# Fitting a minibinder to the sheet face of MutT

Let's begin with the surface our binder covers. The target is the DNA mismatch repair protein MutT, and the site is a stretch of beta sheet bordered by loops and helices. The strands offer hydrophobic side chains, while lysines, a glutamate and other polar groups lie around them. Every structure and every effect on binding we discuss comes from computation, and none has been measured.

Here is the target: MQNKKLPGVGVAVIIRKNNVLLGKRIGSHGEGTWQFPGGHLEFNEKLEDCAKREALEETNLKVKEIKFAAITNDLFKHENKHYITIFMVADYNSGKETIMEPKKCLEWKWFAWNKFPQPIFLPCQNLLKQNFNPFQT

And here is the starting minibinder, 68 residues long: MSPTERFLRRIADQAYEAVEDGDDDRFVELLSRVPRNDLGDLAVYAQESDPELVADVVEGLIAWRQSQ

A model of the two together, with the target as the first chain:
């Protein structure tokens, strides 16, 4: 058995409050693109718990009704990175969206599902190619 | 390990075998047993199993989900 690299596992949370929350990335691959809140799945962490944790840690938002939505296979060829992204859909519960990690995010804004800002992060591009709509689940 | 996790890990292992064998019918049958809300967990467990086949299994899962 050879020593092979595995893709990373990311969890993105699509937070619904009439619109969806996106933030502008800095400090890593896809810098300058807009993405949903999210991060790496941790050891022994359930997907629902990861989505809840990342929403709170990155945006200060508490969410509810968290459900699996979609999966993307994301090849960042220029950066030589590979992620499988698990998208979770959640409803806004409470809190005011706040830049909790200013070295990783420049701003949080709410956008209508069909009016995304440009440019969007590769996993979000791949999600949109799947004809997914979080309001028609 | 929960009964659900044990089930999903077994499906993931069998899905790898189906991909390795080129058995598309078996792959579809295996995924049809998995509740839609458990597909995320299935993808996580599949990613842990066999690095040589992980992309093929994940792309198969994505394609199957889109066809539903």
């Amino acid at each position: 058995m050879q020593n092979k690299k595995l893709p990373g596992v990311g969890v993105a949370v699509i937070i619904r409050k009439n619109n969806v929350l996106l933030g502008k990335r800095i400090g890593s691959h896809g810098e300058g693109t807009w993405q949903f809140p999210g991060g790496h799945l941790e050891f022994n962490e359930k997907l629902e718990d990861c989505a809840k944790r990342e929403a709170l840690e990155e945006t200060n938002l508490k969410v509810k009704e968290i459900k699996f939505a979609a999966i993307t296979n994301d090849l960042f060829k220029h950066e030589n990175k590979h992620y499988i992204t698990i998208f979770m859909v959640a409803d806004y519960n409470s809190g005011k969206e706040t830049i909790m990690e200013p070295k990783k995010c420049l701003e949080w804004k709410w956008f209508a599902w069909n009016k995304f800002p440009q440019p969007i992060f590769l996993p979000c591009q791949n999600l949109l190619k799947q004809n997914f709509n979080p309001f028609q689940t | 390990m929960s009964p659900t996790e044990r089930f999903l890990r077994r499906i993931a292992d069998q899905a790898y075998e189906a991909v390795e064998d080129g058995d598309d019918d078996r792959f579809v049958e295996l995924l049809s047993r998995v509740p839609r809300n458990d597909l995320g967990d299935l993808a996580v467990y599949a990613q842990e199993s066999d690095p040589e086949l992980v992309a093929d299994v994940v792309e198969g899962l994505i394609a199957w989900r889109q066809s539903q």

The binder engages mainly through two helices. Helix 3 lies against the target's Val9, Leu41, Leu47, Phe68 and Ile71, and helix 4 covers Ala70 through Asn73, Ile84 and Gln130. The loop between them meets the target's Lys4 and Leu6. We compare each mutant with the parent, meaning the best design so far.

## 1. V58N

V58N gives a large predicted loss. In the parent, Val58 on helix 4 rests against the target's Ile84, whereas the mutant cannot be placed on the target with confidence. Asparagine is close to valine in size, so the likely trouble is a polar amide at a hydrophobic contact. We keep the valine.

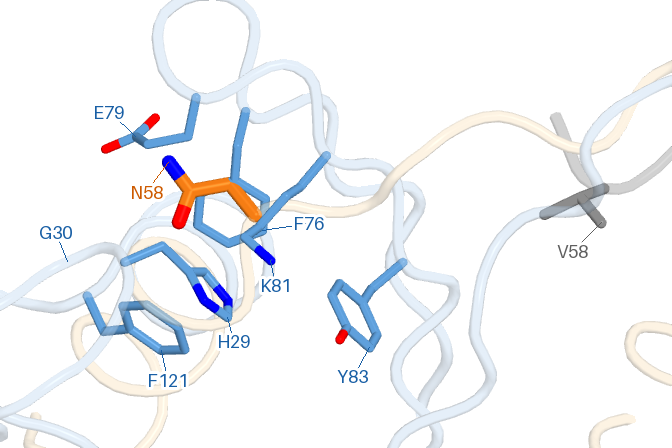
V58N is overlaid on the parent's pose, with the old side chain gray, the new one orange and target residues, including His29, Phe76 and Tyr83, blue. In every panel, a dashed line is a polar contact in that particular model; the text goes by what most predictions agree on, which may be fewer bonds.

## 2. A43G + R65P

With A43G + R65P, the predicted loss is large, and the parent stays. Ala43 on helix 3 touches the target's Ile71, and Arg65 on helix 4 touches its Ala70, but the mutant has no reliable pose to compare. Glycine makes a helix more flexible, and proline lacks the backbone hydrogen that helical bonding needs. Either could unsettle a binding helix, and we cannot tell which matters more.

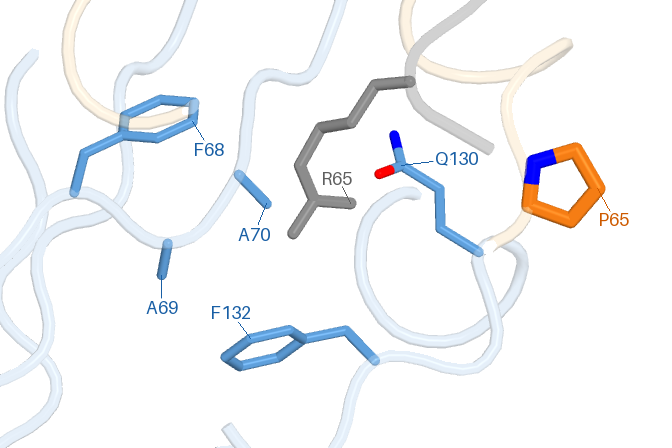
R65P is overlaid on the parent's pose, with target residues including Phe68, Ala69 and Ala70.

## 3. D41Y

D41Y brings a large predicted gain and becomes the parent. Asp41 on helix 3 only grazes the target's Leu47. The tyrosine lies against the target's Lys46 and Leu47, and hydrogen bonds to the Leu47 backbone and to Glu48. The binder's Asn37 also picks up a contact with the target's Lys67.

Notice that two things happen here: an aromatic ring arrives, and a negative charge leaves the neighborhood of the target's Glu48. Relief of that repulsion could explain the gain, whatever the new contacts contribute.

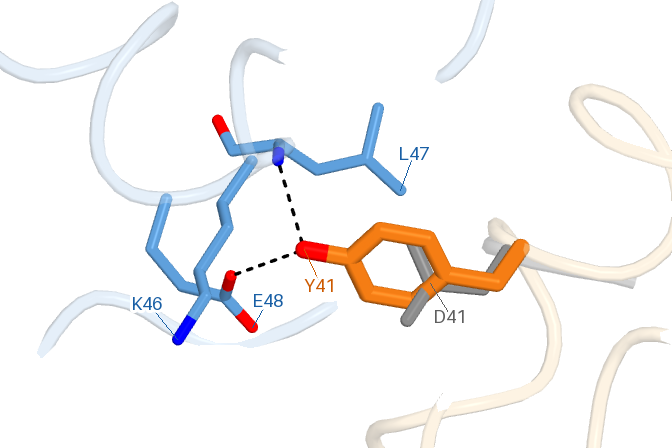
D41Y is shown with the target's Lys46, Leu47 and Glu48.

## 4. N37L

For N37L we get a predicted loss, so asparagine stays. Asn37 on helix 3 sits against the target's Lys67, while leucine only brushes Lys67 and Phe68. A polar amide probably suits this spot beside a lysine better than a hydrophobic group that finds little to bury itself against.

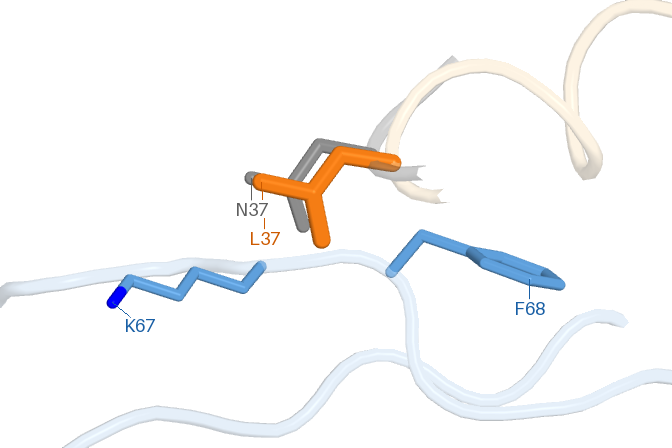
N37L appears beside the target's Lys67 and Phe68.

## 5. Q47H

Q47H yields a predicted gain, and we carry it forward. Both glutamine and histidine at this helix 3 position hydrogen bond to the backbone of the target's Pro7 and lean on its Val9. In the nearby loop, the binder's Glu52 adds a contact with the target's Leu6. Perhaps the flatter, less flexible histidine makes the same interactions at a lower cost in lost motion.

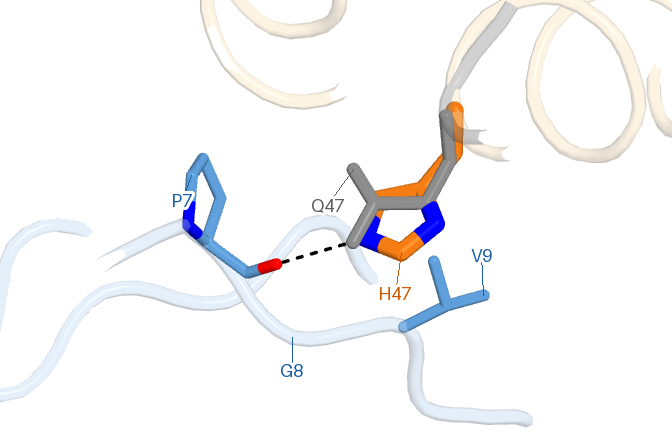
Q47H is shown with the target's Pro7, Gly8 and Val9.

## 6. Y16F

Y16F leaves the prediction essentially unchanged. Position 16 is on helix 1, where neither ring has a lasting contact with the target, so the hydroxyl seems dispensable. The binder's Ile62 picks up a contact with the target's Thr72, to no evident benefit, and we keep the parent.

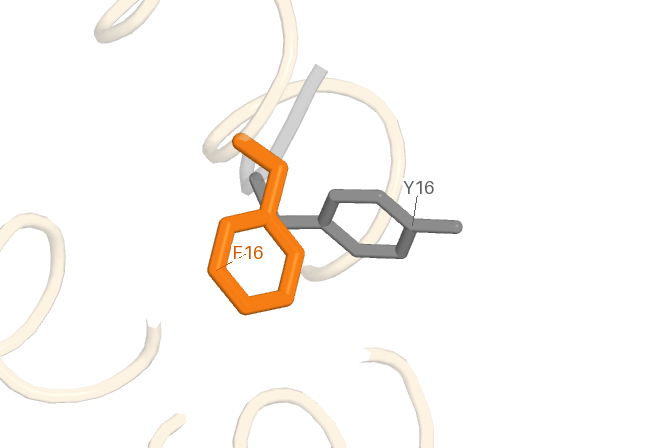
Y16F is shown with no target residue near enough to draw.

## 7. Y16L + R65M

Together, Y16L + R65M produce a predicted gain, and both enter the parent. Leu16, like the tyrosine, makes no steady contact with the target. On helix 4, Arg65 gives up a hydrogen bond to the backbone of the target's Ala69, and methionine settles against Phe68 instead.

The binder's Arg36 now bonds to that same backbone. Its Ile62 and Gln66 gain contacts with the target's Thr72 and Gln130, respectively, while its Val54 leaves the target's Pro7. A flexible, nonpolar methionine against an aromatic ring is a plausible benefit, but we cannot credit either substitution alone.

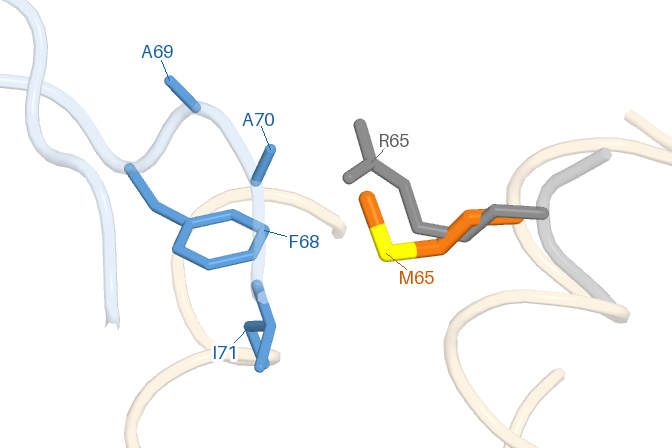
R65M is shown with the target's Phe68, Ala69, Ala70 and Ile71.

## 8. R36L + Q66I

R36L + Q66I ends in a large predicted loss, and we drop both. In the parent, Arg36 on helix 3 bonds to the backbone of the target's Ala69, and Gln66 on helix 4 meets its Gln130. No dependable pose emerges for the mutant. Making two polar side chains hydrophobic may suit these polar partners poorly, though the pair does not tell us where the cost lies.

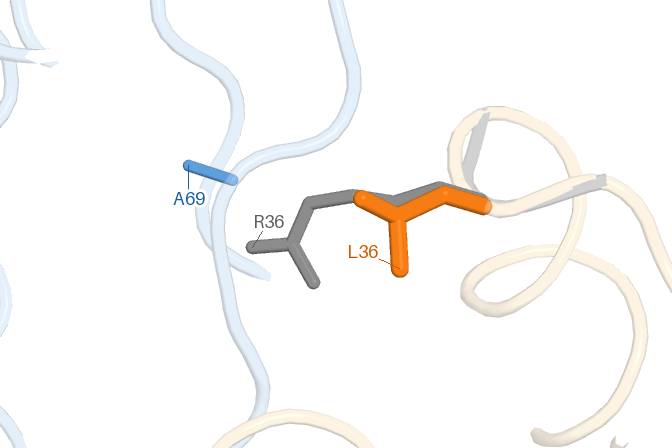
R36L is overlaid on the parent's pose beside the target's Ala69.

## 9. P51V + E59K

P51V + E59K comes out as a predicted loss, and the parent stands. In the binder's loop, valine keeps proline's contact with the target's Leu6 and adds Pro7. On helix 4, Glu59 touches and hydrogen bonds to the target's Asn73, whereas lysine finds no stable partner. Lysine's side chain cannot accept a hydrogen bond as glutamate's can, which may explain the loss, although removing proline could also loosen the loop.

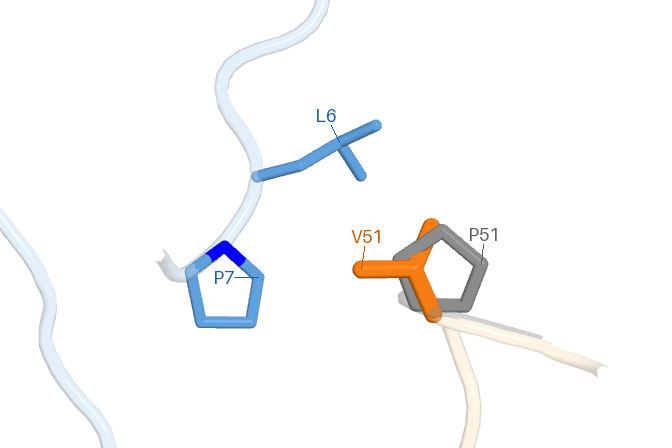
P51V appears with the target's Leu6 and Pro7.

## 10. R36I

With R36I, the prediction holds level. The binder gives up arginine's hydrogen bond to the backbone of the target's Ala69, and isoleucine only skims Phe68. We keep Arg36, but that bond appears optional. This casts some suspicion on Q66I in mutant 8, though leucine and isoleucine need not behave alike.

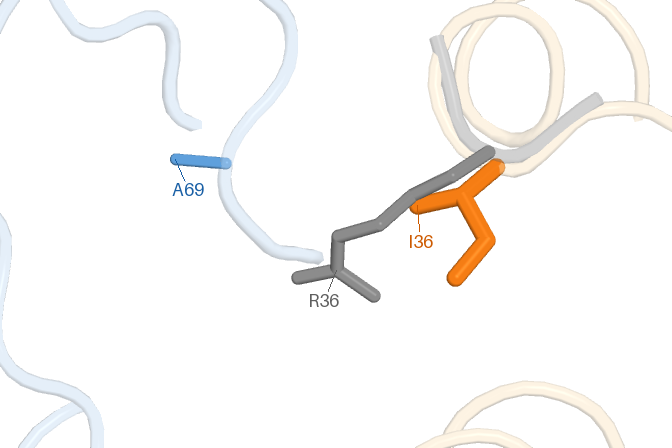
R36I is shown beside the target's Ala69.

## 11. L39Q + L61F

L39Q + L61F amounts to neither a predicted gain nor a loss, and is not kept. On helix 3, glutamine preserves leucine's contact with the target's Phe68. On helix 4, phenylalanine keeps the target's Ile71 and reaches Phe68 too, and the binder's Ala43 also meets Ile71.

Meanwhile, the binder's Tyr41 stops packing against the target's Glu48, and its Ile62 loses the target's Ile71 and Thr72. The interface seems to trade one set of contacts for another.

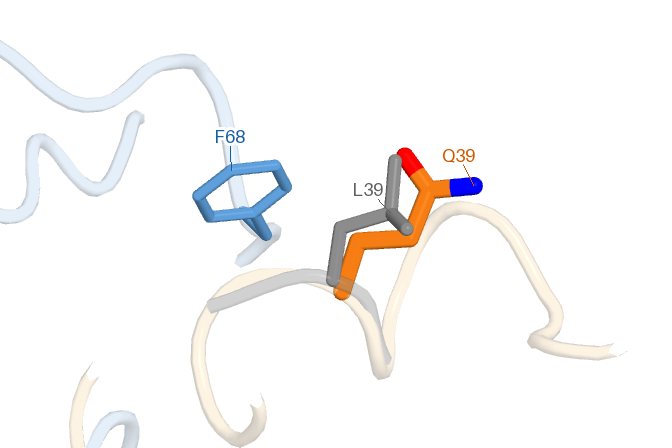
L39Q is shown with the target's Phe68.

## 12. A55K

A55K causes a large predicted loss, so alanine remains. Ala55 on helix 4 lightly touches the target's Asn73, His82 and Ile84. With lysine the pose shifts: the new side chain forms a salt bridge with the target's Glu48 and lies against Phe68, while the binder's Ile62 loses the target's Gln130. Probably a long, charged side chain does not fit where alanine sits, and the salt bridge fails to repay the displacement.

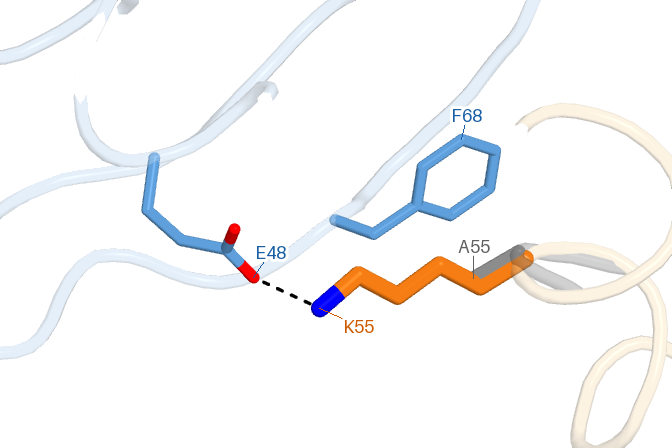
A55K is shown with the parent overlaid on the new pose, beside the target's Glu48 and Phe68.

## 13. L61N + Q66H

For L61N + Q66H, both on helix 4, we see a large predicted loss and retain the parent. Leu61 rests on the target's Ile71, which asparagine hardly reaches. Histidine maintains glutamine's contact with the target's Gln130, and the binder's Ile62 loses the target's Thr72. Poorer hydrophobic cover over Ile71 is the natural reading, but Q66H may share the blame.

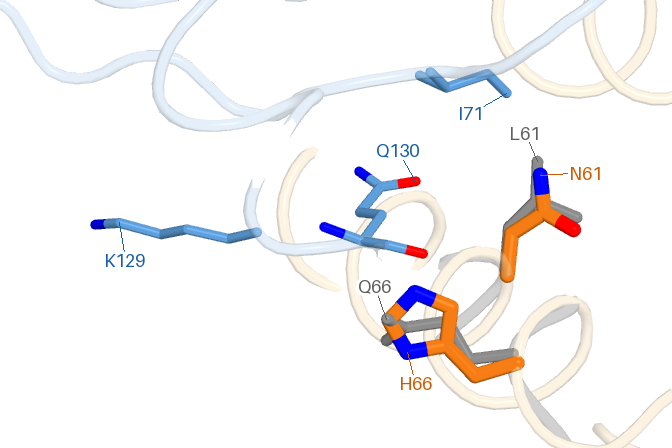
L61N + Q66H appears with the target's Ile71, Lys129 and Gln130.

## 14. I62Q

I62Q makes no appreciable difference to the prediction, and isoleucine stays. Ile62 on helix 4 contacts the target's Ile71, Thr72 and Gln130, while glutamine only grazes Ile71 and Gln130. New contacts may compensate, since the binder's Val54 and Val58 now reach the target's Ile84 and Asn73, respectively.

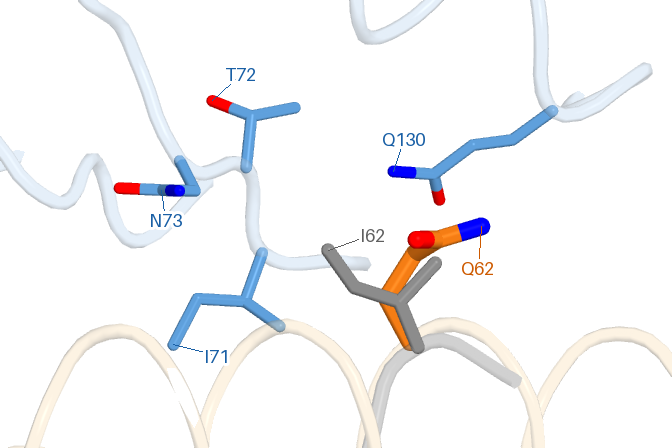
I62Q is shown with the target's Ile71, Thr72, Asn73 and Gln130.

## 15. Y41G

Y41G is predicted to do about as well as the parent, which we keep. Tyrosine's packing across the target's Lys46, Leu47 and Glu48 disappears, along with both hydrogen bonds, and glycine scarcely touches Leu47. The contacts do not explain this result. Since glycine and tyrosine both lack a negative charge, the gain from D41Y may come mostly from removing aspartate.

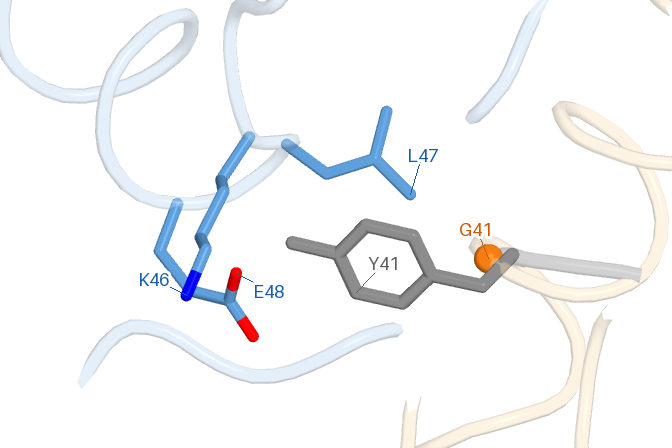
Y41G appears beside the target's Lys46, Leu47 and Glu48.

## 16. I11L

After I11L, the prediction is much the same, and the parent is retained. Neither side chain at this helix 1 position makes a persistent contact with the target. Exchanging these hydrophobic isomers presumably leaves the binding face undisturbed.

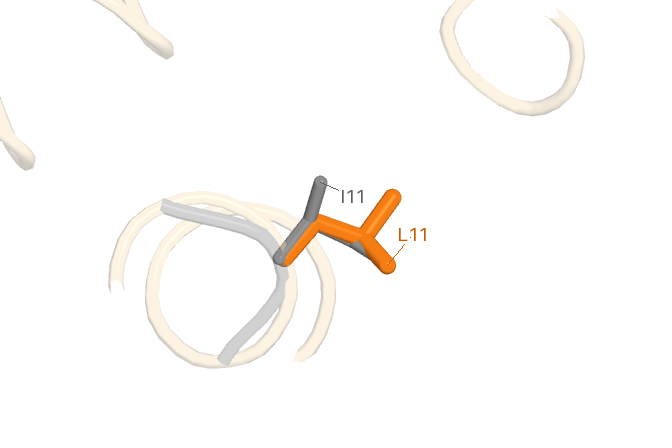
I11L is shown with no target residue within drawing distance.

## 17. R36A + L39Y

R36A + L39Y is predicted to be neutral and is not carried forward. On helix 3, Ala36 lacks arginine's bond to the backbone of the target's Ala69 and only brushes Phe68. Tyr39 lies against that same phenylalanine, as leucine does. Both positions seem tolerant, though opposing effects could be cancelling.

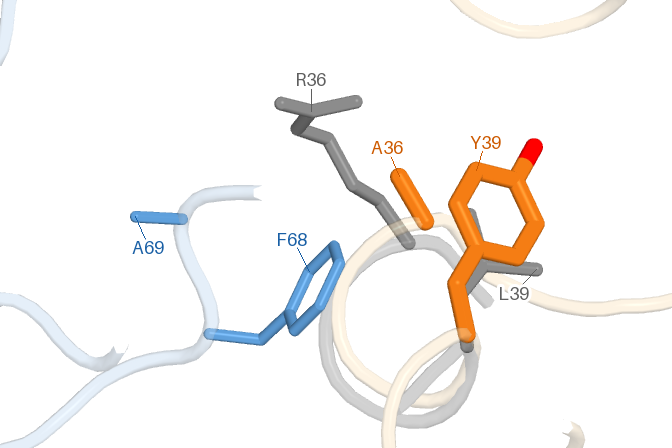
R36A + L39Y is shown with the target's Phe68 and Ala69.

## What this surface asks of a binder

The best design is mutant 7, which carries Y16L + D41Y + Q47H + R65M. It shows a large predicted gain over the start, with a confidently modelled interface.

Here is its sequence: MSPTERFLRRIADQALEAVEDGDDDRFVELLSRVPRNDLGYLAVYAHESDPELVADVVEGLIAWMQSQ

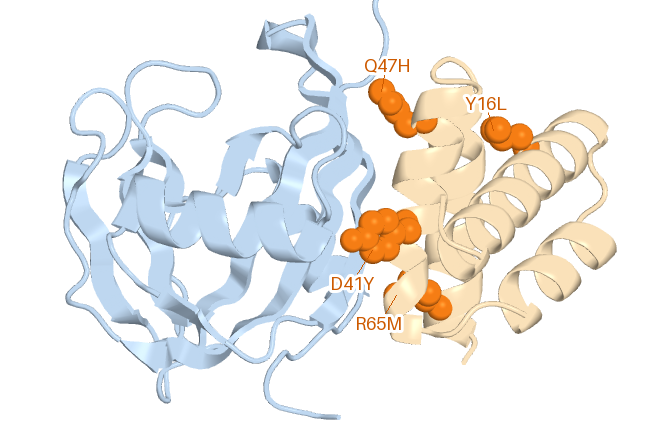
The final complex shows the target in pale blue and the binder in pale orange, with the side chains from Y16L + D41Y + Q47H + R65M as orange spheres.

So what do the predictions favor? On helix 4, they favor hydrophobic side chains at binder positions 58 and 61, over the target's Ile71 and Ile84, and a small residue at 55. They also point to methionine at 65 against the target's Phe68 and a hydrogen bond acceptor at 59 for its Asn73. The evidence for 59, 61 and 65 comes from paired substitutions, so hold it more loosely.

On helix 3, they favor histidine at 47, facing the target's Pro7 and Val9, and an uncharged residue at 41, where tyrosine and glycine fare alike. The binder's Val44 covers the target's Leu41 and Leu47, and its Glu52 forms a salt bridge with the target's Lys4, though neither position is tested. Binder positions 36, 39 and 62 touch the target but accept some quite different side chains.

The predictions argue against aspartate at binder position 41, lysine at 55 and asparagine at 58. With less certainty, they also warn against a small polar residue at 61, hydrophobic replacements at 36 and 66 together, and the helix-weakening combination of glycine at 43 and proline at 65.